# Designing a minibinder for a Halomonas aldehyde-activating protein

Let's begin with a phenylalanine, the next-to-last residue of our target, an aldehyde-activating protein from Halomonas. It sits in the tail of the chain, near a methionine and a strand whose backbone is available for hydrogen bonding.

Here is the target: MSNGPYMRGECQCGAVALLVTGSALAGDEKSGLIWWRQQDLQLAQGELLERDLGDRTIASCAECGQQVWMIFPGRDDIETPLALWPFD

And here is our starting minibinder, 64 residues long: DDDIEVRVKILKNGNRIFYFRDKKSGMFWAEIQPNYSEEEEEKIIEEKLEMIRRYGFEDFFRLQ

Here is the predicted structure of the unmutated complex.
């Protein structure tokens, strides 16, 4: 986790929590997605089930199954559902 | 500005999230910030809005 202020996001059931700092790289309300630098985001709580699809890796909450991120090989960003974060 | 929605939310830990959304495209930018005075917050928001006006919303991300 880098220095500075952070924001906490949770899956729907609350078992998984992520922490993020800095600013988002991009956000899109139409798709319901927001992208962060991988170095700015970390797993703070809970267990993930990861699924490697070859061209991407998907992580989901082990308890409720909600997808919490997607990573593409060779990229240094990380895609997360907007719903994890307390923007509302 | 008419085309940009600005929101500030104070998080449970006392930090702030600044949220700038382009109303036309639905794209947004978000920034996590420490607890500021009201005056500091307003200044930072105005600076970000000026950059969005100058460079356009999509190009603003590249300058961050």

Every structure and binding outcome I describe is a computed prediction, not a measurement.

In the starting model, the binder's third strand runs along the target, pairing backbone to backbone: binder G26 with target E29, F28 with G27, A30 with A24, and I32 with G22. The binder's first two strands reach the target's M7 and its tail, including our phenylalanine, F87. Each trial mutates the best design so far, which I'll call the template. Mutations are always in the binder.

## The pairing strand

Trial 1 combines E31Y and I32V in the third strand. This variant, set against the template, is predicted to be a weaker binder. In the template, E31 rests against target S23, while I32 nestles among target P5, Y6, M7, V20 and T21. The variant has no reliable placement on the target, so we have no new contacts to read. Valine may underfill that space, or tyrosine may be too bulky; we can't separate the two.

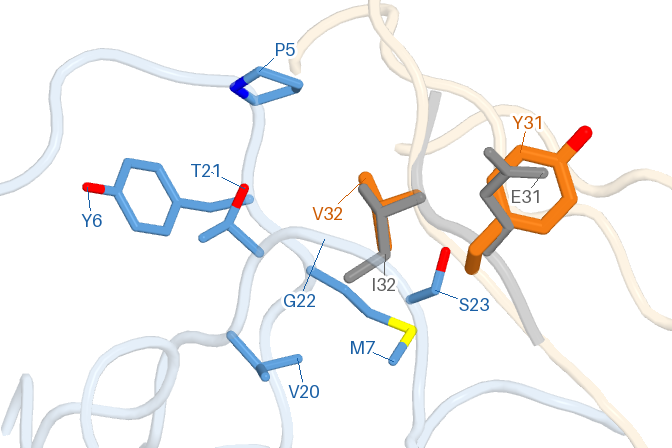
I32V and E31Y beside target P5, Y6, M7, V20, T21, G22 and S23, with old side chains gray, new ones orange and target residues blue. In every panel, a dashed line is a polar contact in that particular model; the discussion ignores those that don't recur across predictions.

Trial 2 stays on this strand. If the binder is given F28L, we expect it to bind the target worse. The original ring lies across target G27, D28 and E29 and reaches the hydrophobic I34 and L82. With leucine, the modelled complex becomes uncertain. Leucine is hydrophobic too, so I infer that the ring's size or flat face matters.

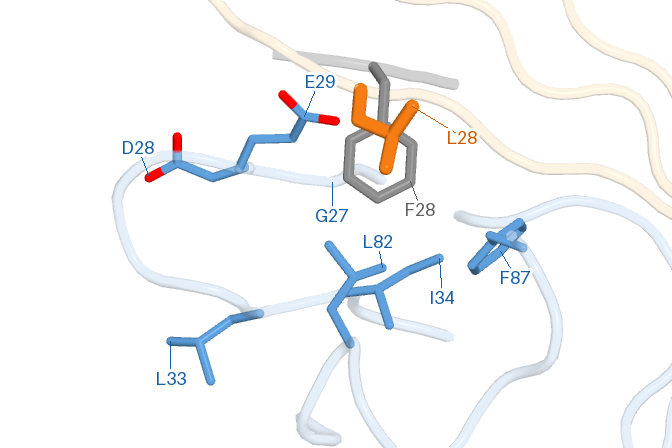
F28L, laid onto the earlier design's pose, with target G27, D28, E29, L33, I34, L82 and F87.

## The first strand, the loops and the periphery

Trial 3 changes two loop residues, with N13R and K24Y. So here's the deal with this variant: it is predicted to bind worse. Binder N13 leans on target Y6 and hydrogen-bonds to its backbone, whereas K24 only grazes target K30. Perhaps the long arginine can't reproduce asparagine's short-reach bond, but with two mutations and no trustworthy placement, that remains a guess.

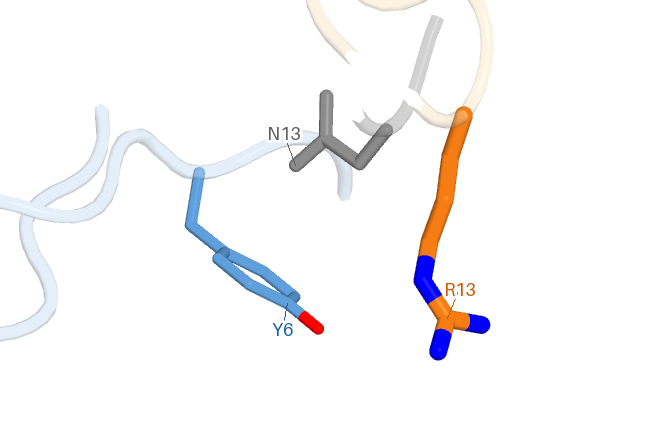
N13R next to target Y6.

Trial 4 takes us to the first strand. Should L11F be adopted, the target is expected to be held more weakly. Leucine fits against target M7 and P86, and the phenylalanine variant finds no convincing way to sit. There may be too little room here for a rigid ring.

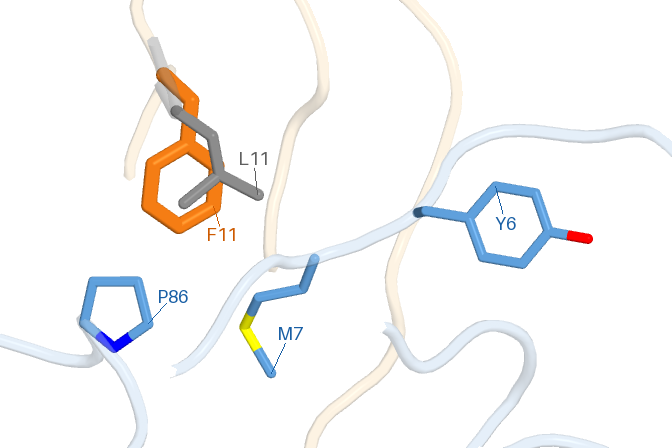
L11F with target Y6, M7 and P86.

Trial 5 pairs S25T, in a loop, with Q33L, in the third strand. After these mutations, the binder is predicted to hold the target more tightly than the template does. Both before and after, position 25 only brushes target K30 and position 33 only brushes target P5. What's new is next door, where binder I32 now reaches target W36. The strand may settle a little differently, though I can't say which mutation is responsible. Both go into the template.

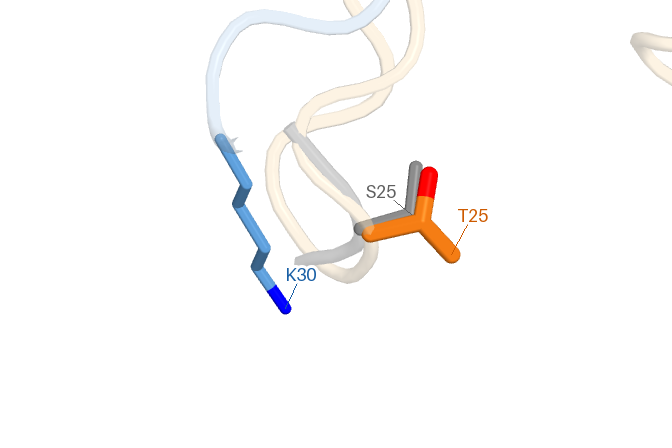
S25T near target K30.

In trial 6, when you put K43E and M51Y into the binder's first helix, predicted affinity holds about level. Neither position keeps up a contact with the target, before or after, which probably explains why even a charge reversal passes unnoticed. We leave these mutations behind.

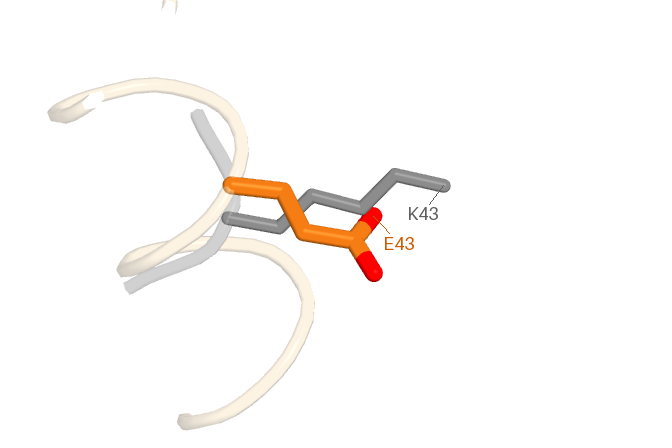
K43E, with no target residue close enough to be drawn.

Trial 7 is R7F, back in the first strand. Set against the template, this variant is a weaker binder in the prediction. The arginine makes only glancing contact with target F87. You might imagine two phenylalanine rings stacking, but no dependable complex emerges. The contacts don't explain this loss.

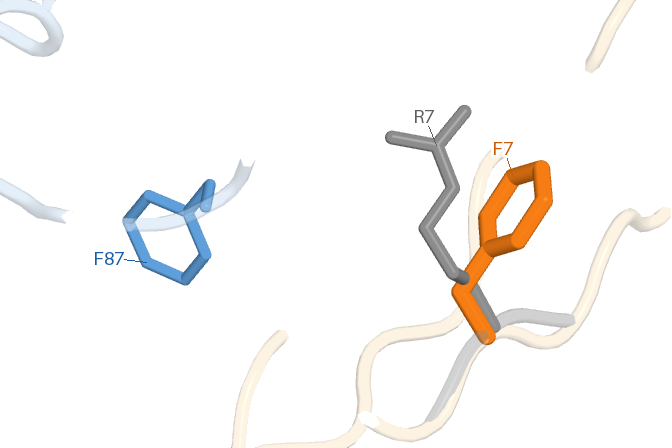
R7F near target F87.

## The hydrophobic middle of the interface

In trial 8, if the binder is given L11F together with W29F, it is predicted to bind far worse. In this template, L11 rests on target M7. W29, in the third strand, lies against target S23 and hydrogen-bonds to the backbone of A24. Phenylalanine lacks tryptophan's ring NH, so it can't donate that bond. Still, the variant can't be placed reliably, and since L11F has already hurt on its own, we can't assign W29F a share.

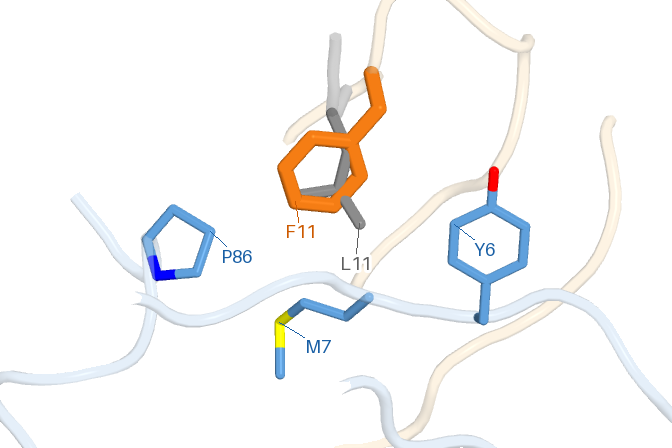
L11F beside target Y6, M7 and P86.

Trial 9 makes the same first-strand position polar, with L11Q. Here's the deal: the computed binding is worse. Leucine offers target M7 a nonpolar surface, and with glutamine the binder's position is left in doubt. Taking glutamine and phenylalanine together, this spot seems to want both leucine's greasiness and its shape.

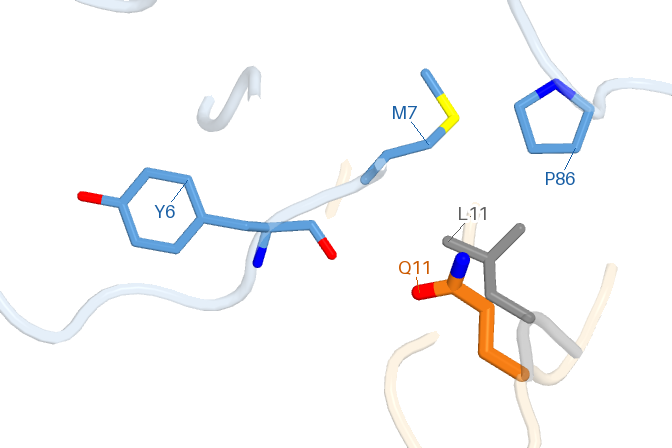
L11Q with target Y6, M7 and P86.

Trial 10 returns to the third strand. Should we adopt F28S, the prediction is that the target will be held more weakly. Serine puts a small hydroxyl group where a ring covers target G27, D28, I34 and L82, and no clear bound arrangement results. Serine could in principle still make the backbone bond to G27, which suggests that the missing side-chain packing is the problem.

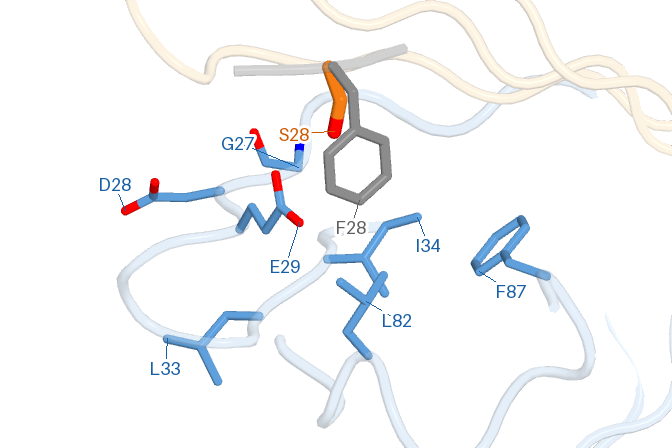
F28S among target G27, D28, E29, L33, I34, L82 and F87.

Trial 11 is I32Q, farther along the strand. After this mutation, the modelled grip on the target is looser than the template's. Isoleucine occupies a largely nonpolar hollow formed by target P5, Y6, M7, V20, T21 and W36. The glutamine variant has no secure placement, plausibly because burying an amide there costs it water without supplying new partners.

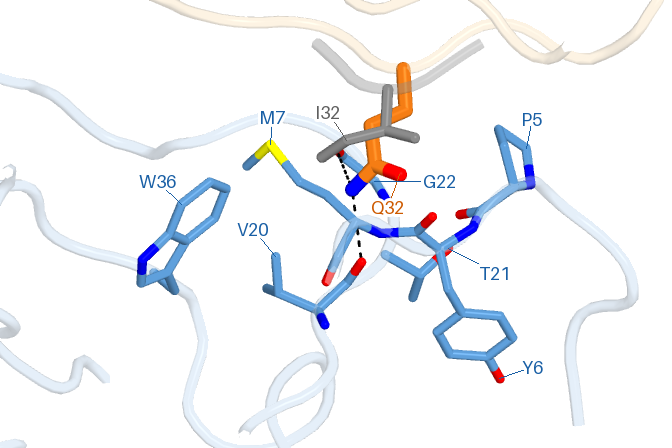
I32Q among target P5, Y6, M7, V20, T21, G22 and W36.

Trial 12 brings I17L in the second strand and M27R in the third. When you put these into the binder, predicted affinity rises sharply. L17 touches target M7 and F87, just as isoleucine does. M27 lies against target D28, whereas R27 only skims G27 and D28. Elsewhere, binder F28 gains contact with target F87, and I32 lets go of target T21.

Leucine's different branching may let the hydrophobic cluster close around F87. Arginine may also suit this acidic stretch of the target, although no salt bridge from it appears. Neither mutation is tested alone, so they share the credit, and both enter the template.

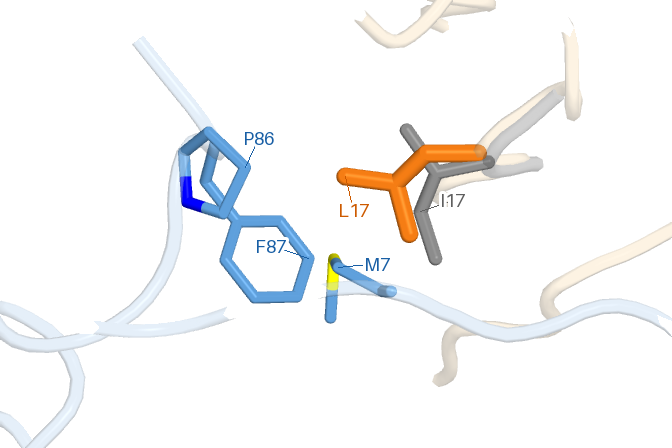
I17L with target M7, P86 and F87.

## The ends of the pairing strand

Trial 13 is L33T. Compared with the template, this variant is predicted to be an equivalent binder. Threonine, like leucine, hardly meets target P5, so the target probably senses little of this side chain. The template keeps leucine.

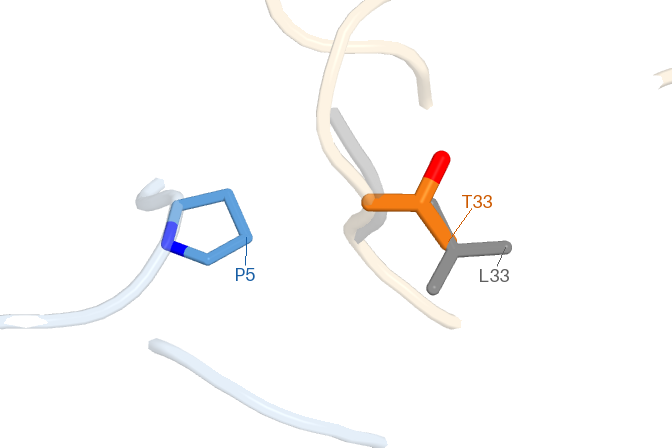
L33T near target P5.

In trial 14, if we give the binder G26N and L33F, we expect it to bind about the same. N26 preserves glycine's backbone bond to target E29 and adds some packing against it, while F33 stays at the fringe of target P5. Target E29 loses its salt bridge to binder R21 but gains a hydrogen bond from binder Y19, and I32 regains target T21. These exchanges may simply cancel. The template stays as it is.

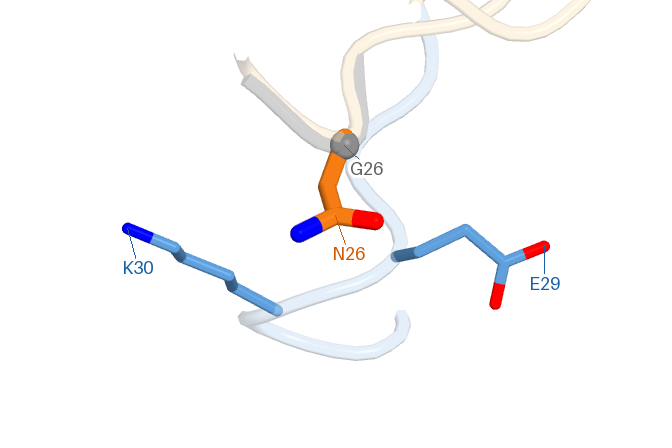
G26N beside target E29 and K30.

## The sheet's face and the flanking helix

Trial 15 puts L11F into the current template. So here's how that goes: the variant is predicted to bind far worse. This time we do have contacts to inspect. F11 touches target M7 and adds P86, and I32 picks up target T21. But binder N13 loses both its hydrogen bond and its packing with target Y6, and F28 loses target F87. The larger ring seems to win local contact at the expense of the fit around it.

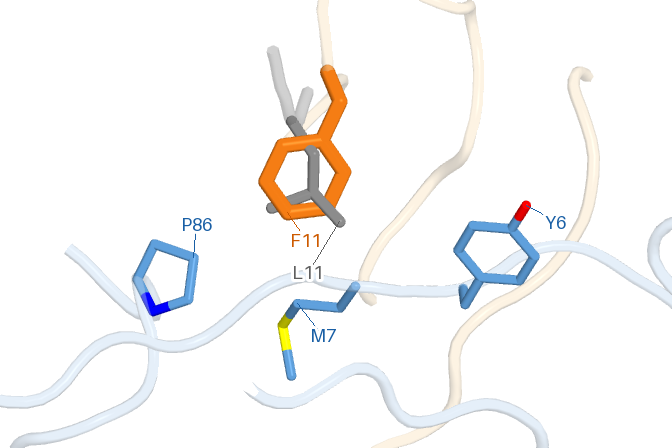
L11F alongside target Y6, M7 and P86.

Trial 16 is F28T. Should it be adopted, the computed hold on the target becomes far weaker. In this template, the ring spans target G27, D28, I34, L82 and F87; with threonine, no credible complex forms. Threonine generally suits strands, but like leucine and serine, it presumably can't cover so broad a patch.

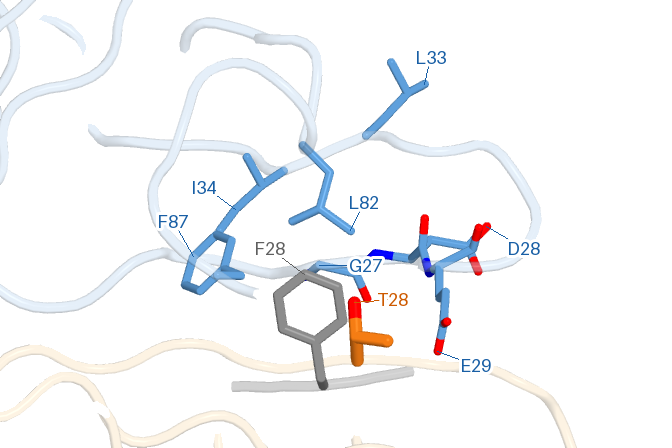
F28T among target G27, D28, E29, L33, I34, L82 and F87.

Trial 17 moves to the binder's second helix. After F61I, the binder is predicted to hold on more tightly than the template does. Phenylalanine presses against target L25 and A26, while isoleucine scarcely reaches them. So the contacts alone don't explain the gain, though a smaller side chain might let the rest of the interface seat more comfortably. We keep F61I.

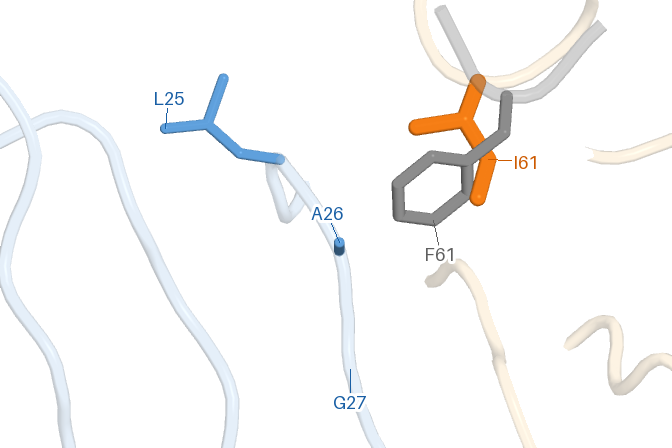
F61I near target L25, A26 and G27.

## The interface as a whole

That gives us the best design of the run, carrying I17L, S25T, M27R, Q33L and F61I. It has a confidently modelled interface and is predicted to bind far better than the start.

Here is its sequence: DDDIEVRVKILKNGNRLFYFRDKKTGRFWAEILPNYSEEEEEKIIEEKLEMIRRYGFEDFIRLQ

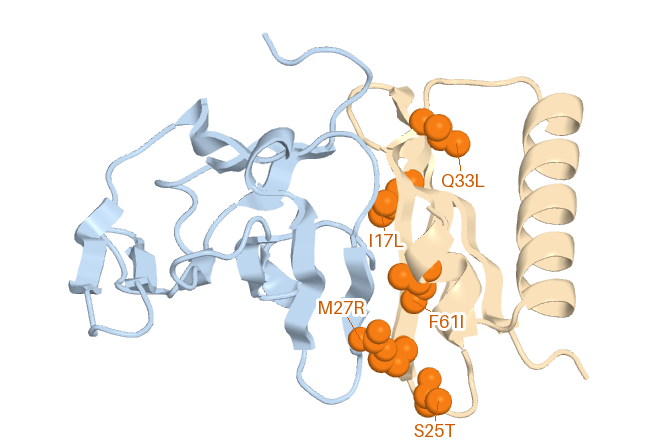
The whole final complex, with the target pale blue, the binder pale orange and the side chains that differ from the start as orange spheres.

So what does this target want? The predictions favor a strand that pairs with its backbone through binder positions 26, 28, 30 and 32, backed by well-fitted hydrophobic side chains. That means a broad aromatic ring at 28, facing target I34, L82 and F87; isoleucine at 32, in the hollow by target M7 and W36; and leucine at 11, against M7. The favored design also retains hydrogen bonds from K9, N13, N15 and W29 to the target's backbone, though no trial isolates their value.

The predictions favor L17 with R27, and T25 with L33, each as a pair, along with isoleucine over phenylalanine at 61. Position 33 appears tolerant, as do 26, 43 and 51 in the combinations tried. And they steer us away from a smaller side chain at 28, a polar glutamine at 11 or 32, and a phenylalanine at 7 or 11.